User: The target is a hemerythrin family protein from Ferrovibrio.
Target sequence: MFTLTASMMTGIPQIDAEHRELVEIINTLAEAERHLRSEDAAAALERFRQELESHFQREEAHLESIRFPGLAAHGEHHVKTLDRLQMIRADSAAQTERPGGVATICFDELLRVVLKQDLEVVNWMADGNLRRK
Starting binder: MSKDLLDFLFTEEELKELLQNMNEEGIRAQERILRIMIDALKQKISDEDDKEKKKEYKRQLKRLIKILEAFKKRRKALEKQ
All structures and binding effects here are computed, not measured.

I'm deciding whether to order the mutant with Glu17Lys and Ile36Tyr. Is it predicted to bind better or worse than the starting binder?

Reply: Far worse, with no reliable placement on the target. Glu17 only grazes the target's Asn129 and Leu130, whereas Ile36 nestles against its Ser7, Met8, Leu111 and Leu115. A bulky tyrosine may crowd that patch, but the charge reversal at 17 could also contribute.

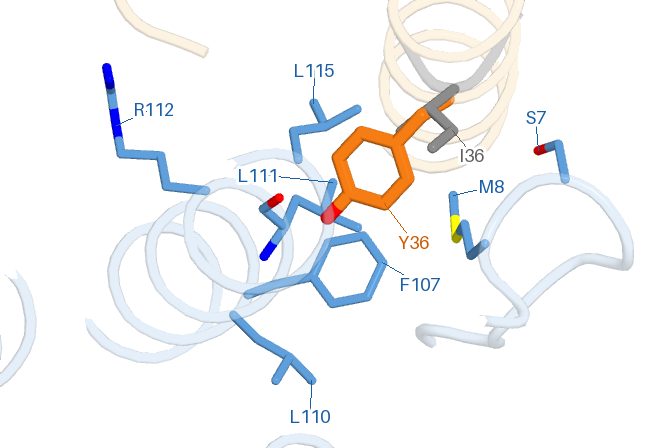
Ile36Tyr on the earlier pose near the target's Met8, Leu111 and Leu115, with the old side chain gray, the new one orange and target residues blue. In every panel, a dashed line is a polar contact in that particular model; some don't hold up in repeat predictions, and the text doesn't count them.

User: Does Arg32Gly favour binding or disfavour it?

Reply: It disfavours it in the prediction, leaving the pose uncertain. Arg32, on the binder's third helix, forms a salt bridge with the target's Asp118. Glycine cannot supply that charge, and its flexibility may also weaken the helix.

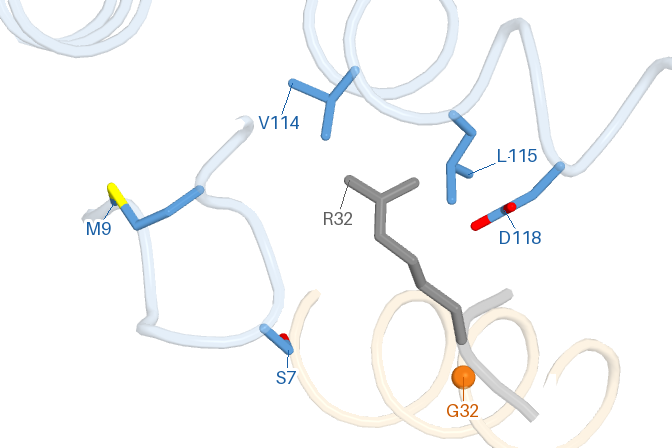
Arg32Gly beside the target's Leu115 and Asp118.

User: For Asp7Ala, which way does binding move?

Reply: Downward: predicted binding deteriorates, and no dependable pose emerges. Asp7, in the binder's first helix, has no consistent contact with the target, so the contacts don't explain the loss.

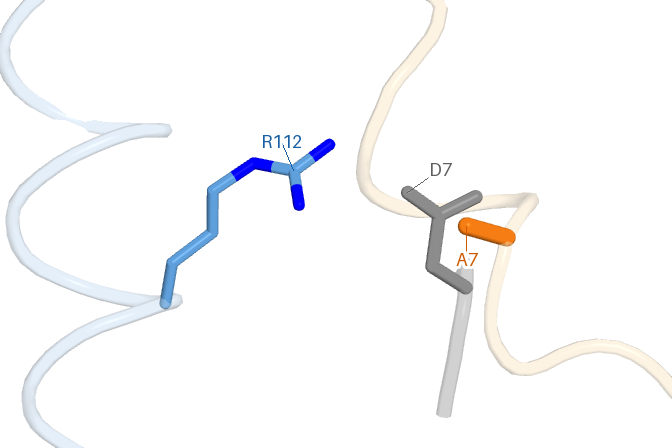
Asp7Ala with the target's Arg112.

User: Would Glu17Met bind better or worse than the best design so far?

Reply: Worse, by prediction, with an unresolved binding position. Glu17, on the second helix, only brushes the target's Asn129 and Leu130. A long hydrophobic side chain may suit this peripheral spot less than a polar one.

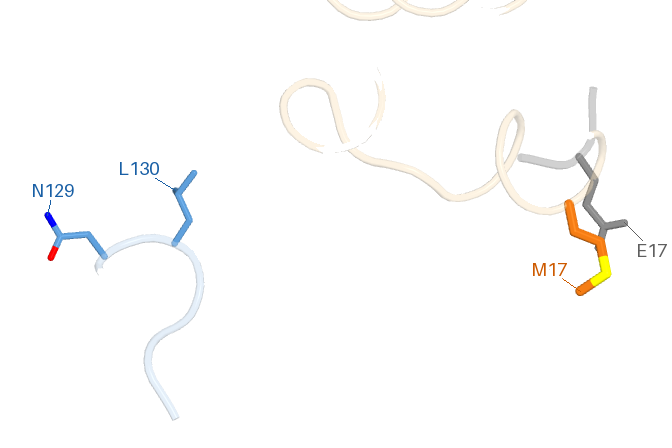
Glu17Met near the target's Asn129 and Leu130.

User: Do Glu14Val and Lys44Ser together favour binding?

Reply: They strongly disfavour it in the model, which finds no convincing arrangement. Glu14 hardly reaches the target's Leu130, while Lys44 rests on its Thr104 and pairs with its Asp108. Serine is too short and lacks the charge for that salt bridge, a plausible cost, though neither replacement is tested alone.

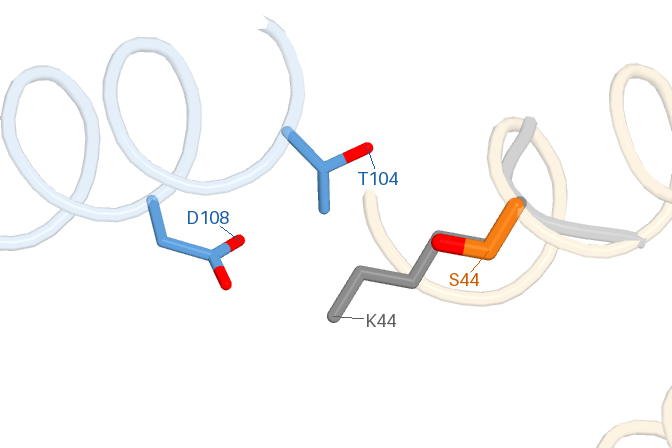
Lys44Ser on the earlier pose, with the target's Thr104 and Asp108.

User: What is the direction of any change with Asn23Met?

Reply: Sharply downward in the prediction, with no trustworthy pose. Asn23 lies in the loop before the binder's third helix and only skims the target's Met125. So faint a contact doesn't explain the drop; asparagine may instead help shape the loop.

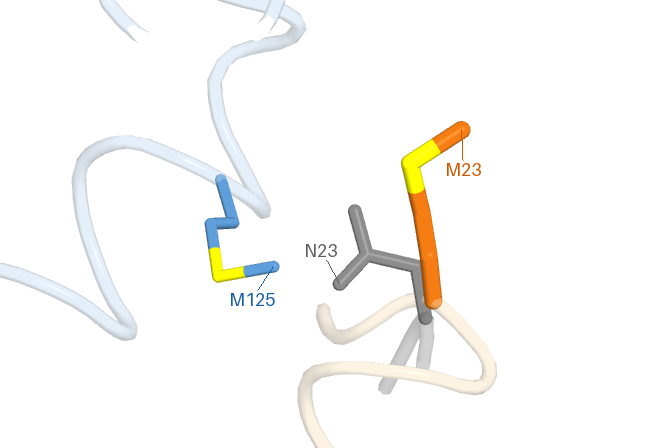
Asn23Met next to the target's Met125.

User: I'm considering ordering Asn21Gln. Is it better or worse?

Reply: Far worse; modelled binding drops and the placement becomes unclear. Asn21, at the end of the second helix, leans on the target's Asn129. Glutamine keeps the amide and adds just one carbon, so the size of the loss has no obvious explanation.

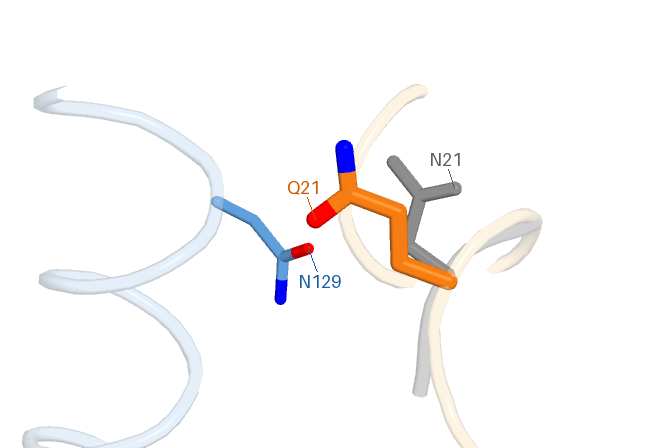
Asn21Gln on the earlier pose, beside the target's Asn129.

User: Does Glu17Ser help or hinder binding?

Reply: Neither, it seems: predicted binding is about the same. Serine gives up the light contact with the target's Asn129 and Leu130, while the binder's Lys3 gains a backbone hydrogen bond with the target's Arg112. Position 17 apparently can do without its charge when the substitute is small and polar. The starting binder remains the best design so far.

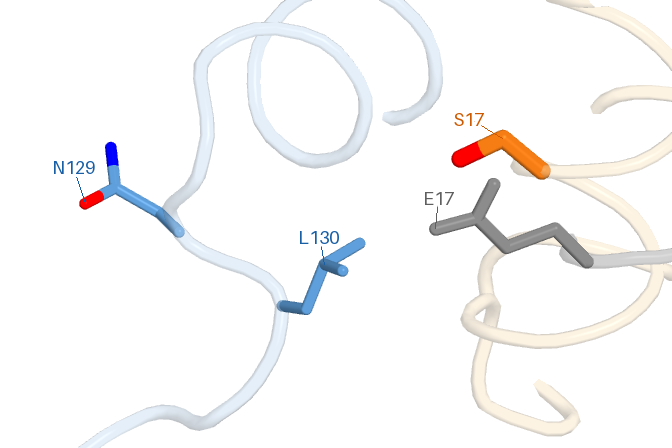
Glu17Ser with the target's Asn129 and Leu130.

User: Which way does binding go with Glu17Trp and Asp39Gln?

Reply: Steeply downward in the model, without a settled pose. Asp39, on the third helix, hydrogen-bonds to the target's Thr5 and Ser7, whose hydroxyls suit a short carboxylate. Glutamine could disturb that geometry, but tryptophan also puts a large hydrophobic group at 17, where methionine fares poorly. Either could be responsible.

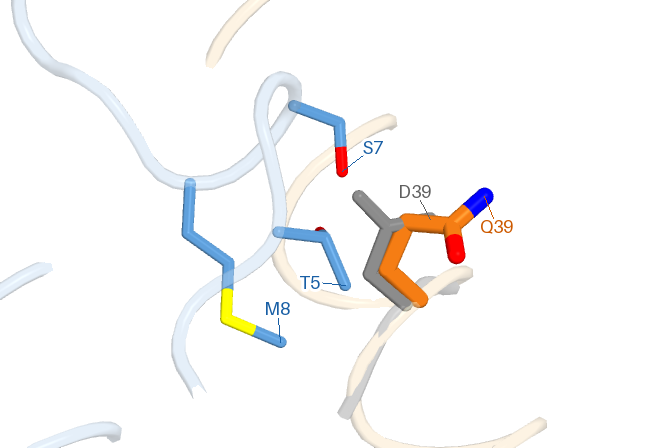
Asp39Gln near the target's Thr5 and Ser7.

User: Is Asn23His better or worse than the best design so far?

Reply: Worse; computed binding drops, though less than with methionine, and the pose is again doubtful. Both substitutes are larger than asparagine, which scarcely meets the target's Met125. That fits the idea that the loop prefers asparagine's size or backbone geometry.

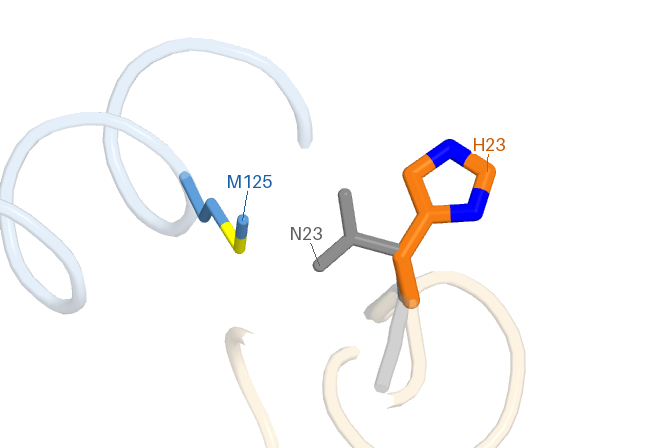
Asn23His on the earlier pose, near the target's Met125.

User: Does combining Arg32Lys with Gln43Met favour binding or disfavour it?

Reply: The prediction disfavours it and yields no firm placement. Lysine retains the charge that Arg32 presents to the target's Asp118. Gln43 lies against the target's Thr3 and Phe107 and hydrogen-bonds to the backbone of that threonine, a bond methionine cannot reproduce. That may be the cost, though this mutant cannot separate the two.

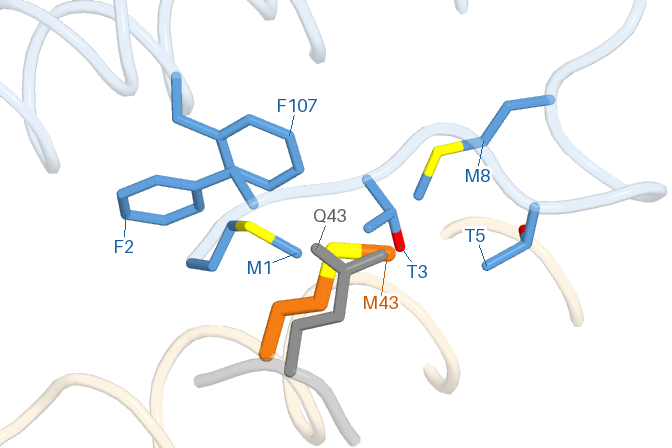
Gln43Met among the target's Phe2, Thr3 and Phe107.

User: For Gly26Val, does binding go up or down?

Reply: Down, according to the model, which cannot place this mutant reliably. Gly26, early in the third helix, sits just within reach of the target's Val121, Val122 and Met125. A branched side chain may leave too little room for the helix to approach.

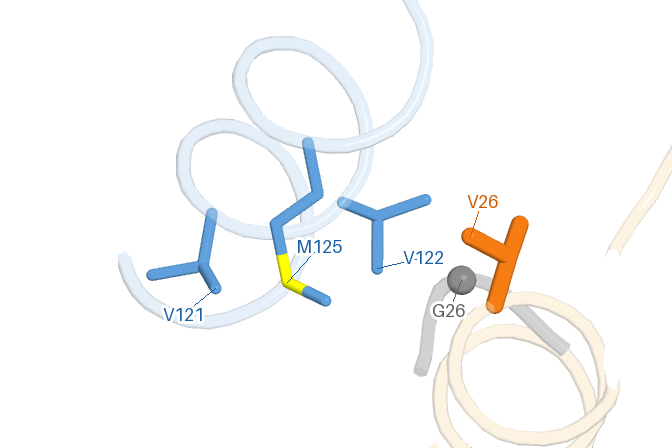
Gly26Val facing the target's Val121, Val122 and Met125.

User: I'm weighing an order for Asn21Glu with Arg32Lys. Better or worse?

Reply: Better; predicted binding improves, and this becomes the best design so far. Lys32 keeps the salt bridge to the target's Asp118 and also lies against its Leu115. Glu21 has no stable contact here, whereas Asn21 meets the target's Asn129. Neither replacement can take sole credit, but lysine's fit makes Gln43Met the likelier liability in the earlier pair.

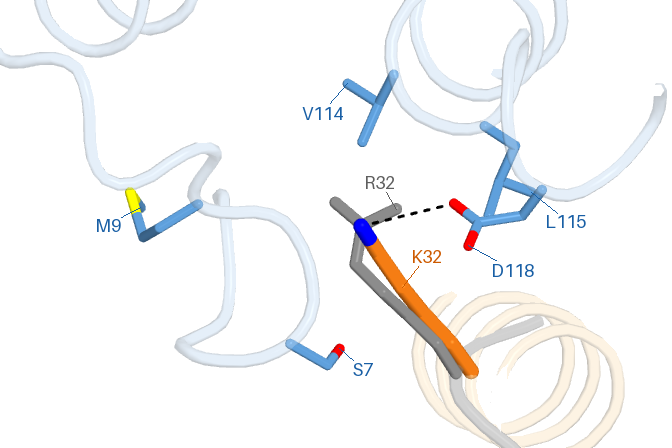
Arg32Lys beside the target's Leu115 and Asp118.

User: On that new background, does Ile36Val favour binding?

Reply: It favours it in the prediction and is carried forward. Valine touches the same target residues as isoleucine: Ser7, Met8, Leu111 and Leu115. With no new partner to explain the gain, one inference is that a slightly smaller hydrophobic group seats more comfortably, consistent with the poor showing of the mutant containing Tyr36.

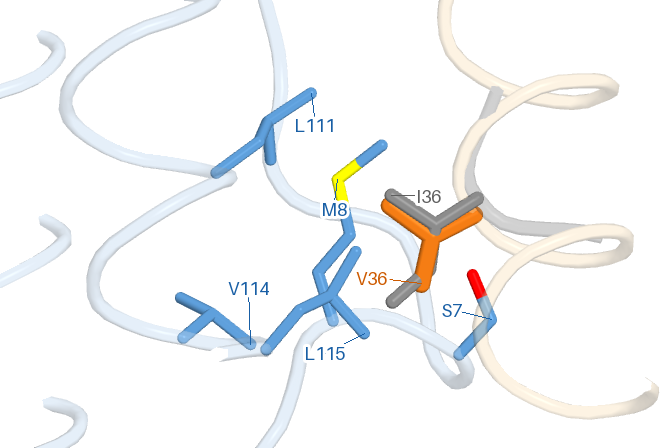
Ile36Val against the target's Ser7, Met8, Leu111 and Leu115.

User: What direction does binding take with Phe8Met?

Reply: Upward: computed binding improves, and the replacement is kept. In the preceding design, the binder's Phe8, on the first helix, contacts the target's Leu119, Val122 and Asn123. Methionine stays on Leu119 but trades the other two for the target's Arg112. A flexible hydrophobic chain may follow this surface better than a rigid ring.

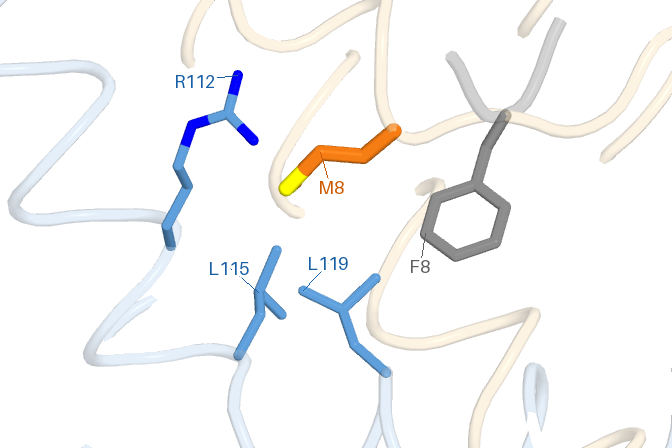
Phe8Met near the target's Arg112 and Leu119, with the old binder laid onto the new pose.

User: Would Ile33Lys bind better or worse than the best design so far?

Reply: Far worse by prediction, with no credible pose. Ile33 sits in the middle of the interface against the target's Leu115, Asp118, Leu119 and Val122. Despite the nearby aspartate, this patch is mostly hydrophobic, and burying a charge there is probably costly.

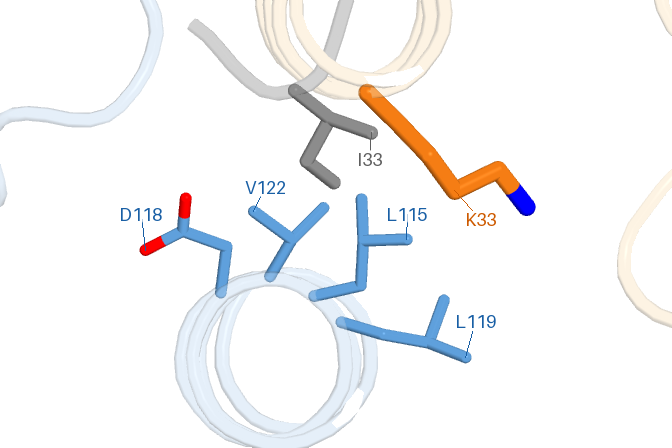
Ile33Lys amid the target's Leu115, Asp118, Leu119 and Val122.

User: Do Met37Leu and Lys44Arg favour binding or disfavour it?

Reply: They favour it in the model, and both join the best design so far. Arg44 preserves the salt bridge to the target's Asp108 but loses lysine's contact with its Thr104. Neither methionine nor leucine at 37 consistently touches the target, while the binder's Met8 gains contact with the target's Leu111. The benefit could come from arginine's broader charged group, altered packing within the binder, or both.

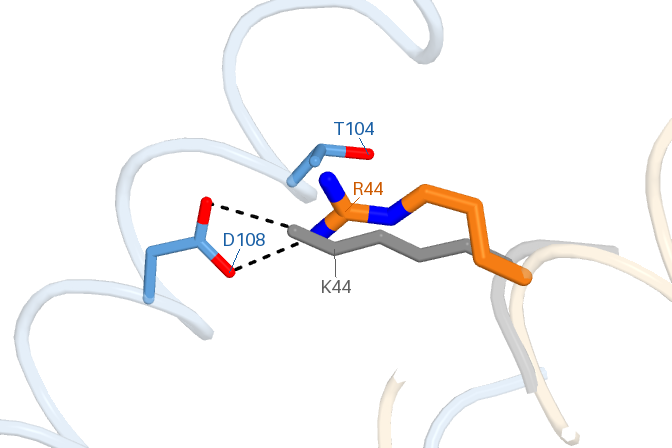
Lys44Arg with the target's Thr104 and Asp108.

User: For Arg35Pro with Asp47Met, which way does binding change?

Reply: Downward in the prediction, so neither is kept. Position 35 grazes the target's Ser7 before and after, but proline tends to distort a helix. Met47 rests on the target's Phe2, giving up Asp47's hydrogen bond to the backbone of the target's Met1. Farther away, the binder's Met8, Phe10 and Glu17 lose contact with the target's Leu111, Asn123 and Leu130, respectively. This suggests a wider shift, which either replacement might cause.

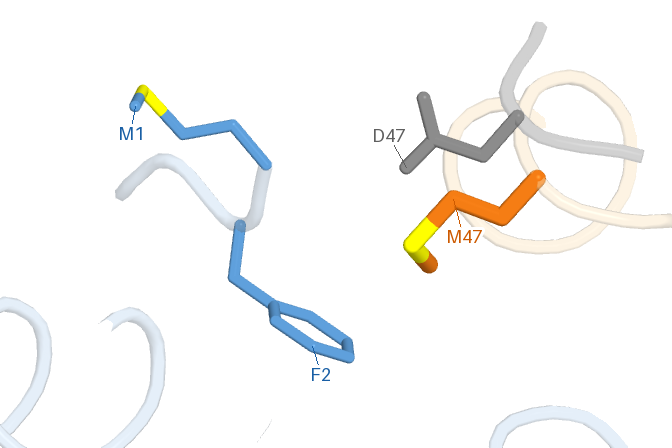
Asp47Met beside the target's Met1 and Phe2.

User: Which design is best overall?

Reply: The one carrying Phe8Met, Asn21Glu, Arg32Lys, Ile36Val, Met37Leu and Lys44Arg. It is predicted to bind far better than the starting binder, with a confidently modelled interface.
Its sequence is: MSKDLLDMLFTEEELKELLQEMNEEGIRAQEKILRVLIDALKQRISDEDDKEKKKEYKRQLKRLIKILEAFKKRRKALEKQ

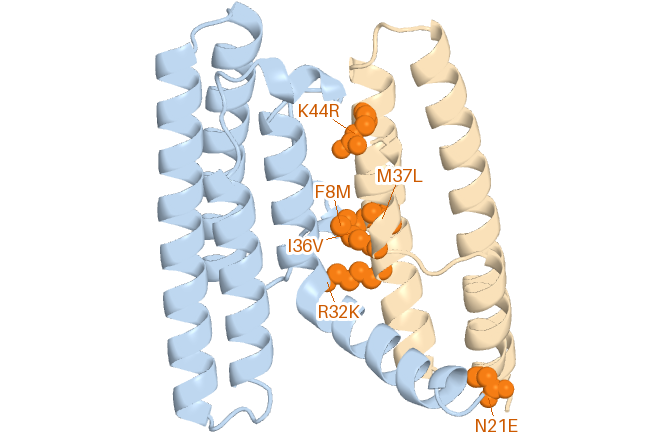
The final complex, with the target pale blue, the binder pale orange and side chains that differ from the start as orange spheres.

User: What does this target want from a binder?

Reply: The predictions favour a hydrophobic centre flanked by polar anchors, mostly on the binder's third helix. Ile33 and the compact Val36 cover the target's surface around Leu111, Leu115, Leu119 and Val122. The binder's flexible Met8 adds contact with the target's Leu111 and Arg112, while Phe10, Leu18 and Met22 extend coverage over the target's Val122, Met125 and Ala126.

Positive side chains suit binder positions 32 and 44, where lysine and arginine pair with the target's Asp118 and Asp108. Asp39, Gln43 and Asp47 supply hydrogen bonds to the target's Thr5 and Ser7, Thr3, and Met1, respectively. These look worth preserving, although they are only ever replaced alongside another residue.

The predictions argue against charge at 33, glycine at 32, valine at 26 and methionine at 17. Mutants with bulk at 36 or proline at 35 also fare poorly, though those replacements are not isolated. Finally, little contact does not mean freedom to change: the predictions favour keeping the binder's Asp7 and Asn23, and disfavour even the conservative Asn21Gln.